The starting design was a 69-residue minibinder modelled with its two helices against H/ACA ribonucleoprotein complex subunit 2.

Target sequence: MAREKPEAAAEAEATPELSYREQLDFLNPIAQPLASRKLTRKLLKCIRKATKHKQLRRGVKEVQKFINKGEKGITVLAGDTLPIDVYCHIPIMCEDRSLPYAYVPSKTDLGAAAGSKRPTCVILIKPHEEYQETYDECLEEVSALPLPL

Starting design: MPSPEEYERRYKERLANAEALMLRMMKKSDPEEMKLYYEYIKRYWEEMFIKAKARAEKAAAEAKRLGLN

The two are predicted to dock like this:
């Protein structure tokens, strides 16, 4: 599929490749609520810490199982993931259960934060004493994001 | 708490944005593939609209029970 985002291409030439702003050009139409640049950095930082302590659920099946168990966590989705039918039930599950969730713009960045060389479309961060402060900040900000409707 | 009319306005806005994207993508992509993609998006927002209304109704009922209205 050919890209038709000339403004993003022009900005890429003027700044480091695939900046936060450039990543926004690739968002799918359901990528709401979207984390700001600052919140995206916090979420990825929290994910990196959670990865060190093995407190992540990664991938649609793992995240789905965790949500169905009713466990606490923050669900982070990648807003540039296509096709949407692979994961679009995850936000619906979160809404049904009043669980916090947010999109970051890049599946590559999400995967990298989890220690993966391949893109990752969804991650769930478990709370943990070793990064509880970071987790609580993320939770507060995610919960304060504008609802998609 | 948003009114039912406000939720419907937001829903219609999401559908309009999705339609605009679909029309733009049809200019540079396979039209049949883009129509299927659009149908997934429509179904997603319809489900979200149903959930948002249910959430608002639950919140309104709880506020009435507590005397906050």

The binder's second helix lay across a largely hydrophobic patch formed by target I30, I84, C88 and I92, bordered by the acidic target residues D85, E95 and D96. Its first helix reached target loops at P29 and at the C-terminal P148 and L149. Every gain, loss or lack of change described here, like every structure, was computed rather than measured. Below, residues belong to the binder unless assigned to the target.

The first mutant combined Y44→S and W45→L in the second helix. Y44 had packed against target I30, C88, P91 and I92, and W45 against target I30, P148 and L149. The predicted effect on binding was strongly unfavorable. No reliable pose emerged, probably because the smaller side chains left the hydrophobic patch uncovered, although neither replacement could be blamed alone.

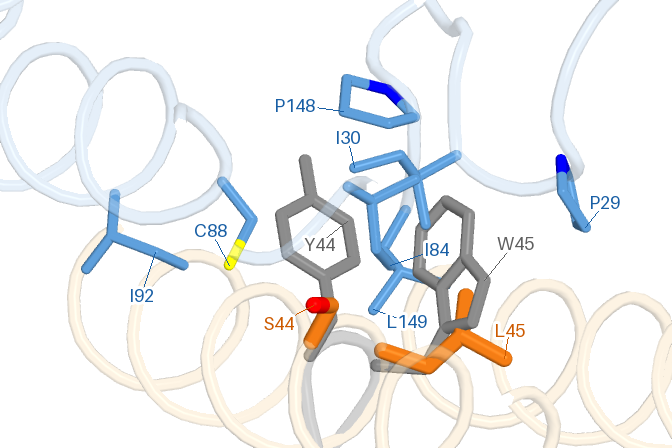
Y44→S and W45→L laid onto the earlier pose, with old side chains gray, new ones orange and target residues, including I30, I92 and P148, blue. Dashes in these pictures mark polar contacts in a single prediction; the text follows the consensus of the predictions, so the two can differ.

Next came M48→L and F49→Y, on the same helix. M48 had touched target I92, E95 and P148, while F49 grazed target L149. Relative to the start, predicted affinity was neither raised nor lowered. L48 lost target I92, Y49 stayed marginal, and R55 lost its hydrogen bond to target L149, suggesting that both lost contacts were dispensable.

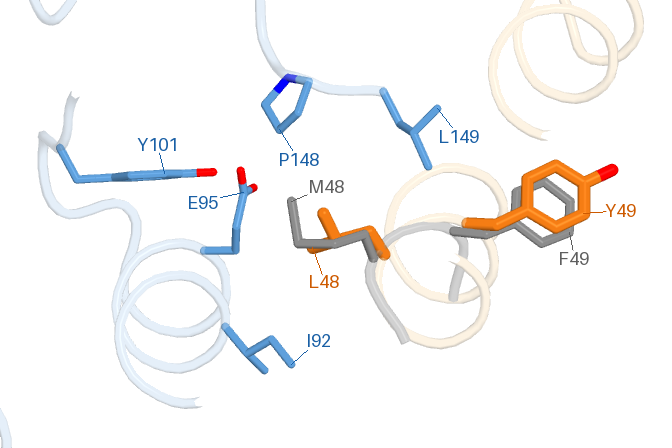
M48→L and F49→Y with target I92, E95, P148 and L149.

R10→Y replaced a first-helix arginine that rested on target L149. The result was predicted to be a far looser binder than the start. It could not be placed with confidence, so no contacts were available to explain the drop.

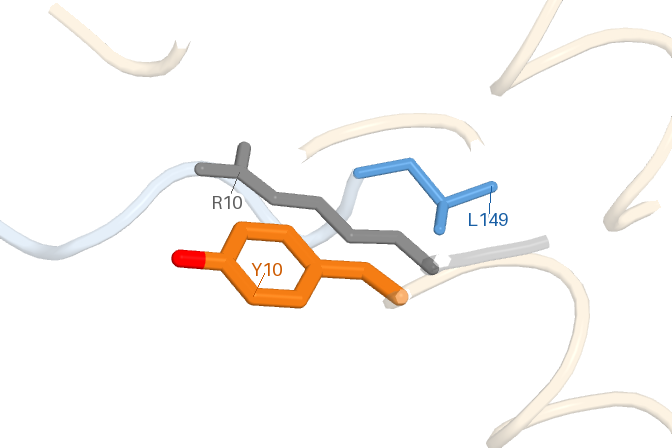
R10→Y beside target L149.

R55→W altered a second-helix residue that formed a salt bridge with target E95, touched target L147 and hydrogen-bonded to the backbone of target L149. Predicted binding got worse, and the pose was uncertain. Tryptophan cannot form the salt bridge, and its bulky ring may have fitted poorly beside the target's C-terminus.

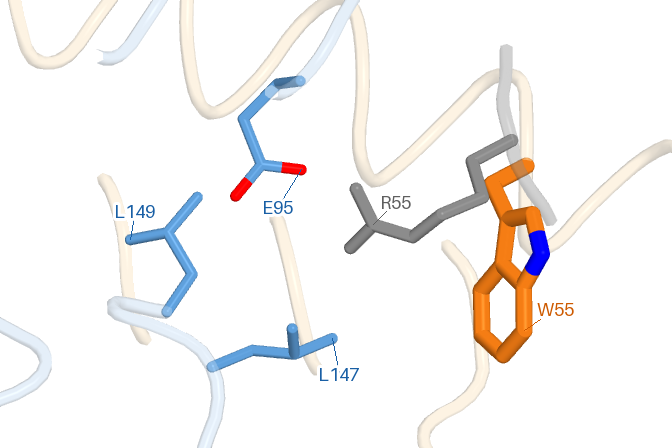
R55→W with target E95, L147 and L149.

R24→Q changed a first-helix residue with no lasting target contact. This mutant was predicted to bind about as well as the start. Q24 also stayed free, and a new hydrogen bond between R14 and target Q32 brought no evident benefit.

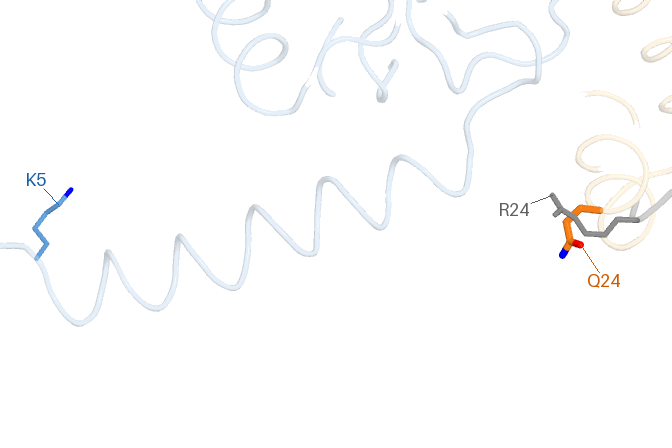
R24→Q with target K5.

K28→Y, further along that helix, replaced a lysine that only brushed target E4. With it in place, the binder was expected to match the start. Y28 found no stable partner, consistent with a position outside the main interface.

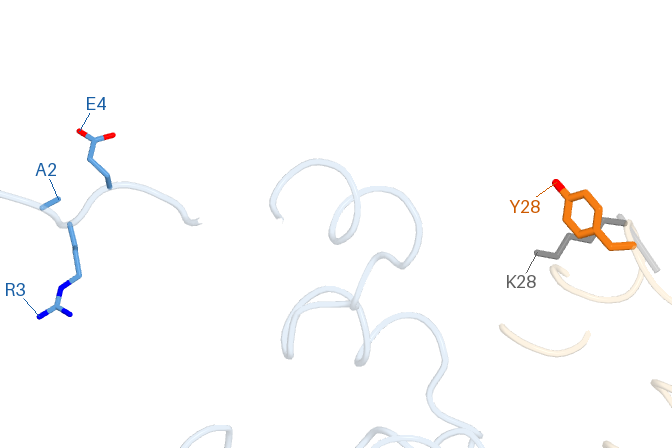
K28→Y with target A2, R3 and E4.

Y44→I was paired with K51→Y. Y44 had covered the central hydrophobic patch, while K51 touched target I92 and formed a salt bridge with target D96. The computed effect on binding was highly unfavorable, and no dependable pose was found. Losing the ring, the charge pair or both could have been responsible.

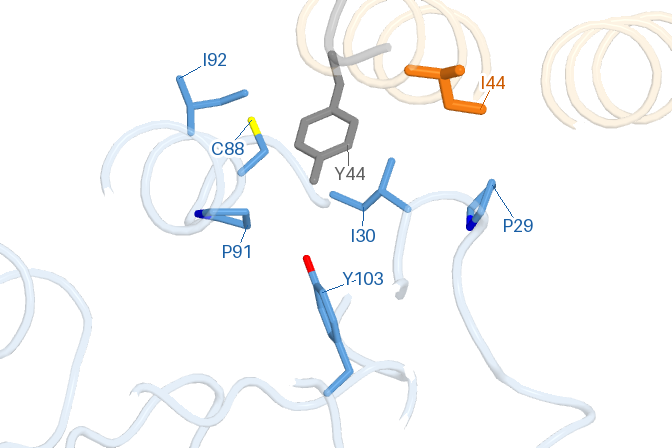
Y44→I laid onto the earlier pose, with target I30, C88, P91 and I92.

L21→W enlarged a first-helix residue that touched only target P29. Relative to the start, predicted affinity was greatly raised. W21 packed against target N28, P29 and L82, while I41 gained target I30 and Y37 lost target I84. The broad indole ring probably bridged two target loops that leucine could not span. This mutant became the best design so far.

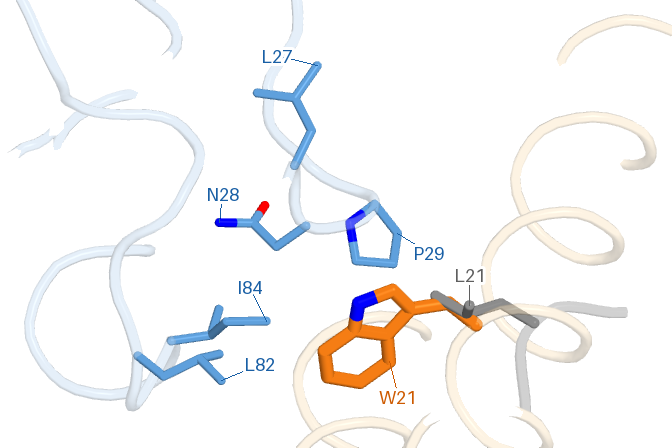
L21→W with target N28, P29 and L82.

M25→L lay one turn from W21, where methionine no longer held a steady target contact. The mutant was modelled as a looser binder than the best design so far. L25 made no stable contact either. Y37 lost target L82, while Y40 gained target I84 and W45 a hydrogen bond to the backbone of target P29. These mixed shifts did not explain the result.

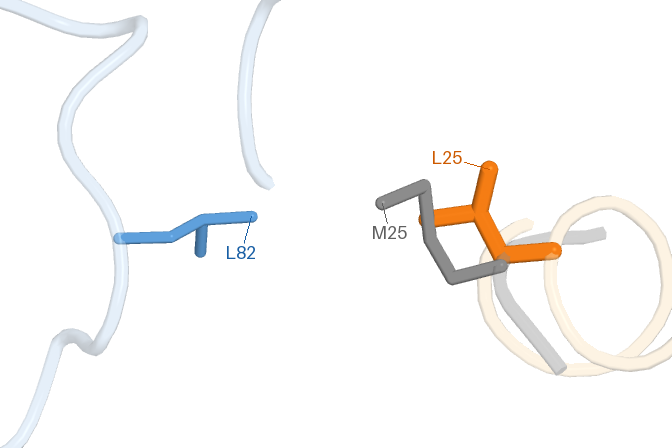
M25→L with target L82.

Y37→E replaced a second-helix tyrosine lying against target L82 and P83. Here, predicted binding got better. E37 kept both contacts, added target I84 and hydrogen-bonded to its backbone. A carboxylate plausibly suited this spot because backbone amides are exposed at the start of a helix. Y40 also gained target I84, and W45 bonded to the backbone of target P29. The replacement was carried forward with W21.

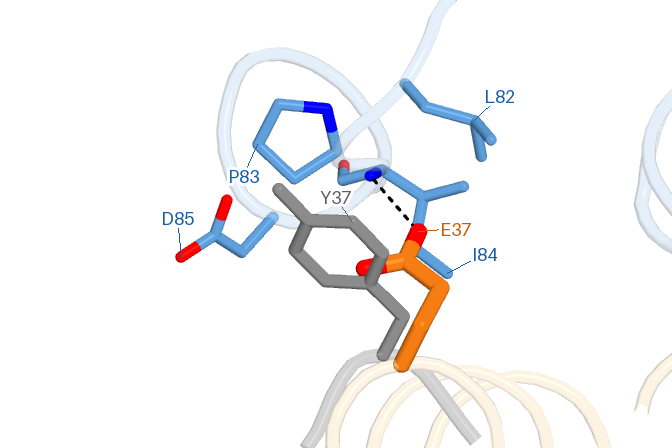
Y37→E with target L82, P83, I84 and D85.

F49→I exchanged a ring that scarcely reached target L149 for a branched side chain. The mutant was predicted to bind about as well as the best design so far. I49 packed against target L149, but W45 lost its hydrogen bond to target P29, and the two changes may have cancelled.

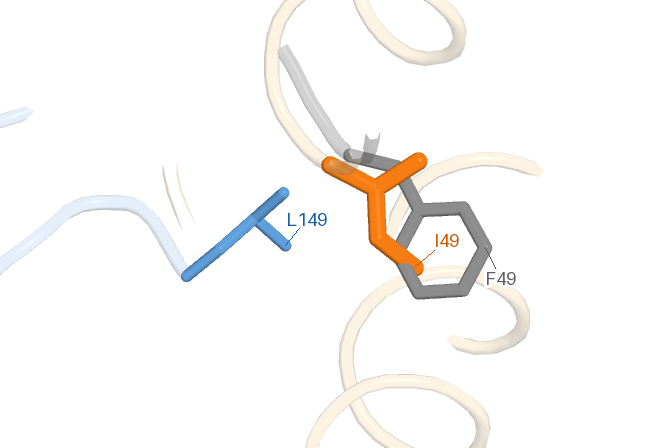
F49→I beside target L149.

Y7→V and Y40→R changed one residue in each helix. Y7 had touched target L149, and Y40 target I84 and D85. With both in place, the binder was predicted to outbind the best design so far. Each kept its contacts, R40 added a salt bridge with target D85, and P2 reached target L147. The charge pair was a plausible cause, though neither replacement was tested alone. Both were carried forward.

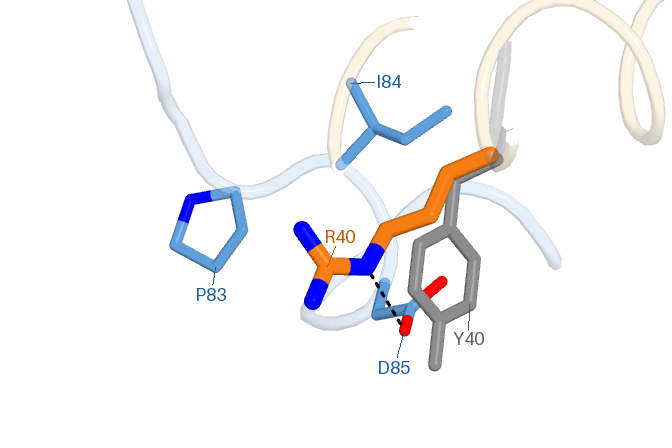
Y40→R with target P83, I84 and D85.

R40→K and Y44→R altered the partner of target D85 and the ring over target I30, C88, P91 and I92. The predicted effect on binding was unfavorable. K40 kept the salt bridge, but R44 lost target P91. Elsewhere, W21 lost target L82, I41 lost target I30, and W45 lost its hydrogen bond. A charge on the hydrophobic patch may have unsettled the interface, although K40 could have contributed.

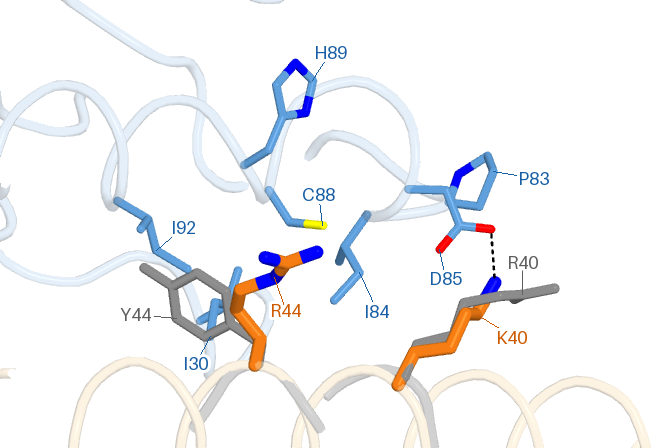
Y44→R and R40→K with target I30, D85, C88 and I92.

M1→Q, at the free N-terminus, accompanied K51→R, where lysine had engaged target I92 and D96. Computed affinity was essentially unchanged from the best design so far. Q1 remained free and R51 kept the salt bridge, suggesting that either positive residue served. Lost contacts of P2, Y44 and W45 with target L147, P91 and P29, respectively, carried no evident cost.

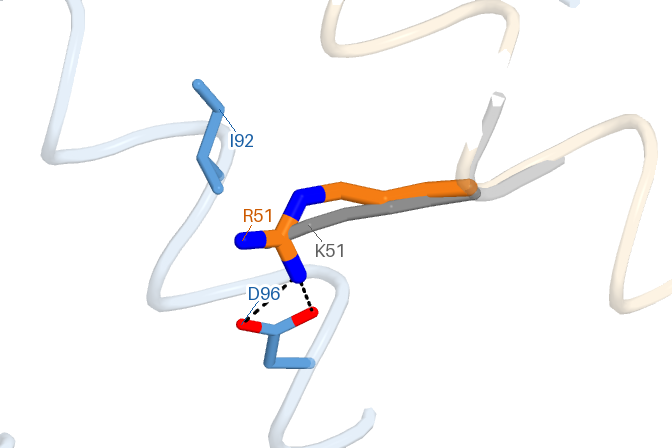
K51→R with target I92 and D96.

I41→V shortened a second-helix residue nestled among target P29, I30 and I84. The result was predicted to be about as tight a binder as the best design so far. V41 lost only target I84, which E37 and R40 probably covered adequately.

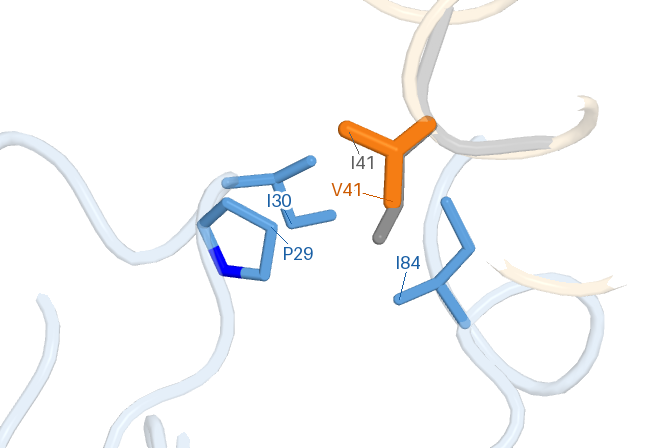
I41→V with target P29, I30 and I84.

R55→N removed an arginine whose only remaining interaction was the salt bridge with target E95. Predicted binding stayed where it was. N55 made no lasting contact, so the bridge seemed dispensable here. The earlier tryptophan penalty may have reflected bulk, or the additional contacts R55 made in the starting design.

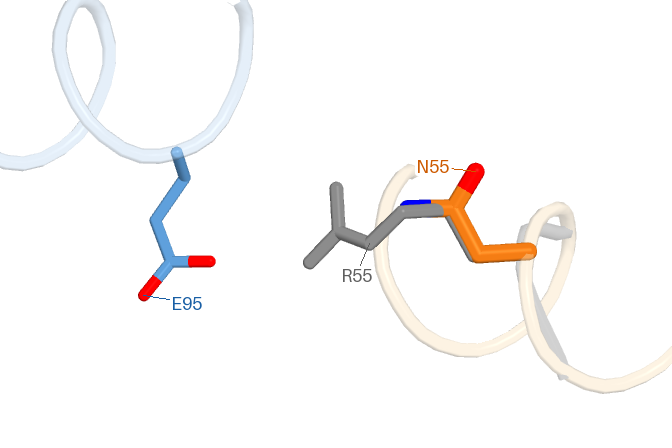
R55→N with target E95.

R10→F put an aromatic ring where arginine leaned on target L149. The mutant was expected to bind about as well as the best design so far. F10 preserved that contact, which apparently needed no charge in this design.

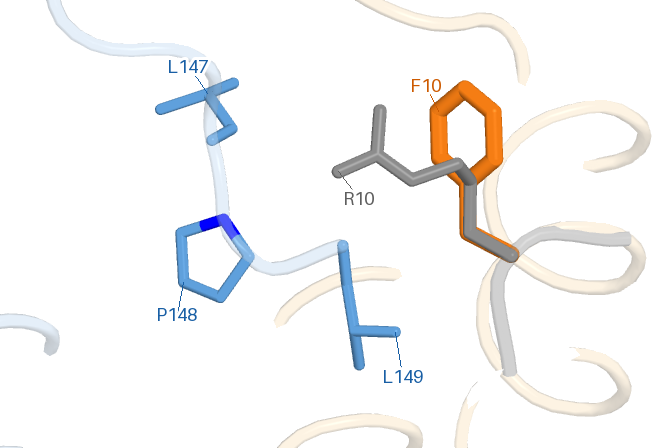
R10→F with target L147, P148 and L149.

R10→Y revisited the same contact with target L149, now alongside V7, W21, E37 and R40. With it in place, the binder was predicted to match the best design so far. Y10 packed against target L149. The contrast with its large penalty in the starting design suggested that a better-anchored interface tolerated the ring, or that the smaller V7 left it room.

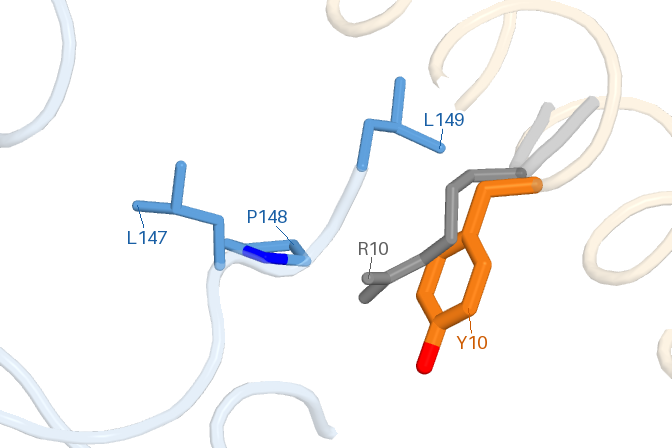
R10→Y with target L147, P148 and L149.

The best design overall carried Y7→V, L21→W, Y37→E and Y40→R. Its interface was modelled with confidence, and it was predicted to bind far better than the start.

Final design: MPSPEEVERRYKERLANAEAWMLRMMKKSDPEEMKLEYERIKRYWEEMFIKAKARAEKAAAEAKRLGLN

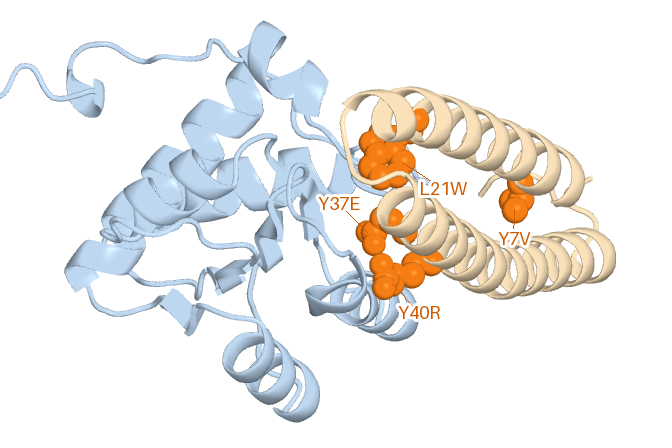
The final complex, with the target pale blue, the binder pale orange and side chains that differ from the start as orange spheres.

For this target, the predictions favored a hydrophobic center with polar partners at its rim. The center comprised the aromatic Y44 and W45 over target I30 and its surroundings, isoleucine or valine at binder position 41, and a large ring at 21 spanning target P29 and L82. At the rim, they favored glutamate at 37 to accept a hydrogen bond from the backbone of target I84. Positive side chains at 40 and 51 suited target D85 and D96, though that evidence came only from paired replacements. Binder positions 24, 28, 48 and 49 tolerated the changes tried. The predictions argued against combinations that shrank or charged position 44, against leucine at 25 and tryptophan at 55, and against assuming that tyrosine at 10 would behave alike in every background.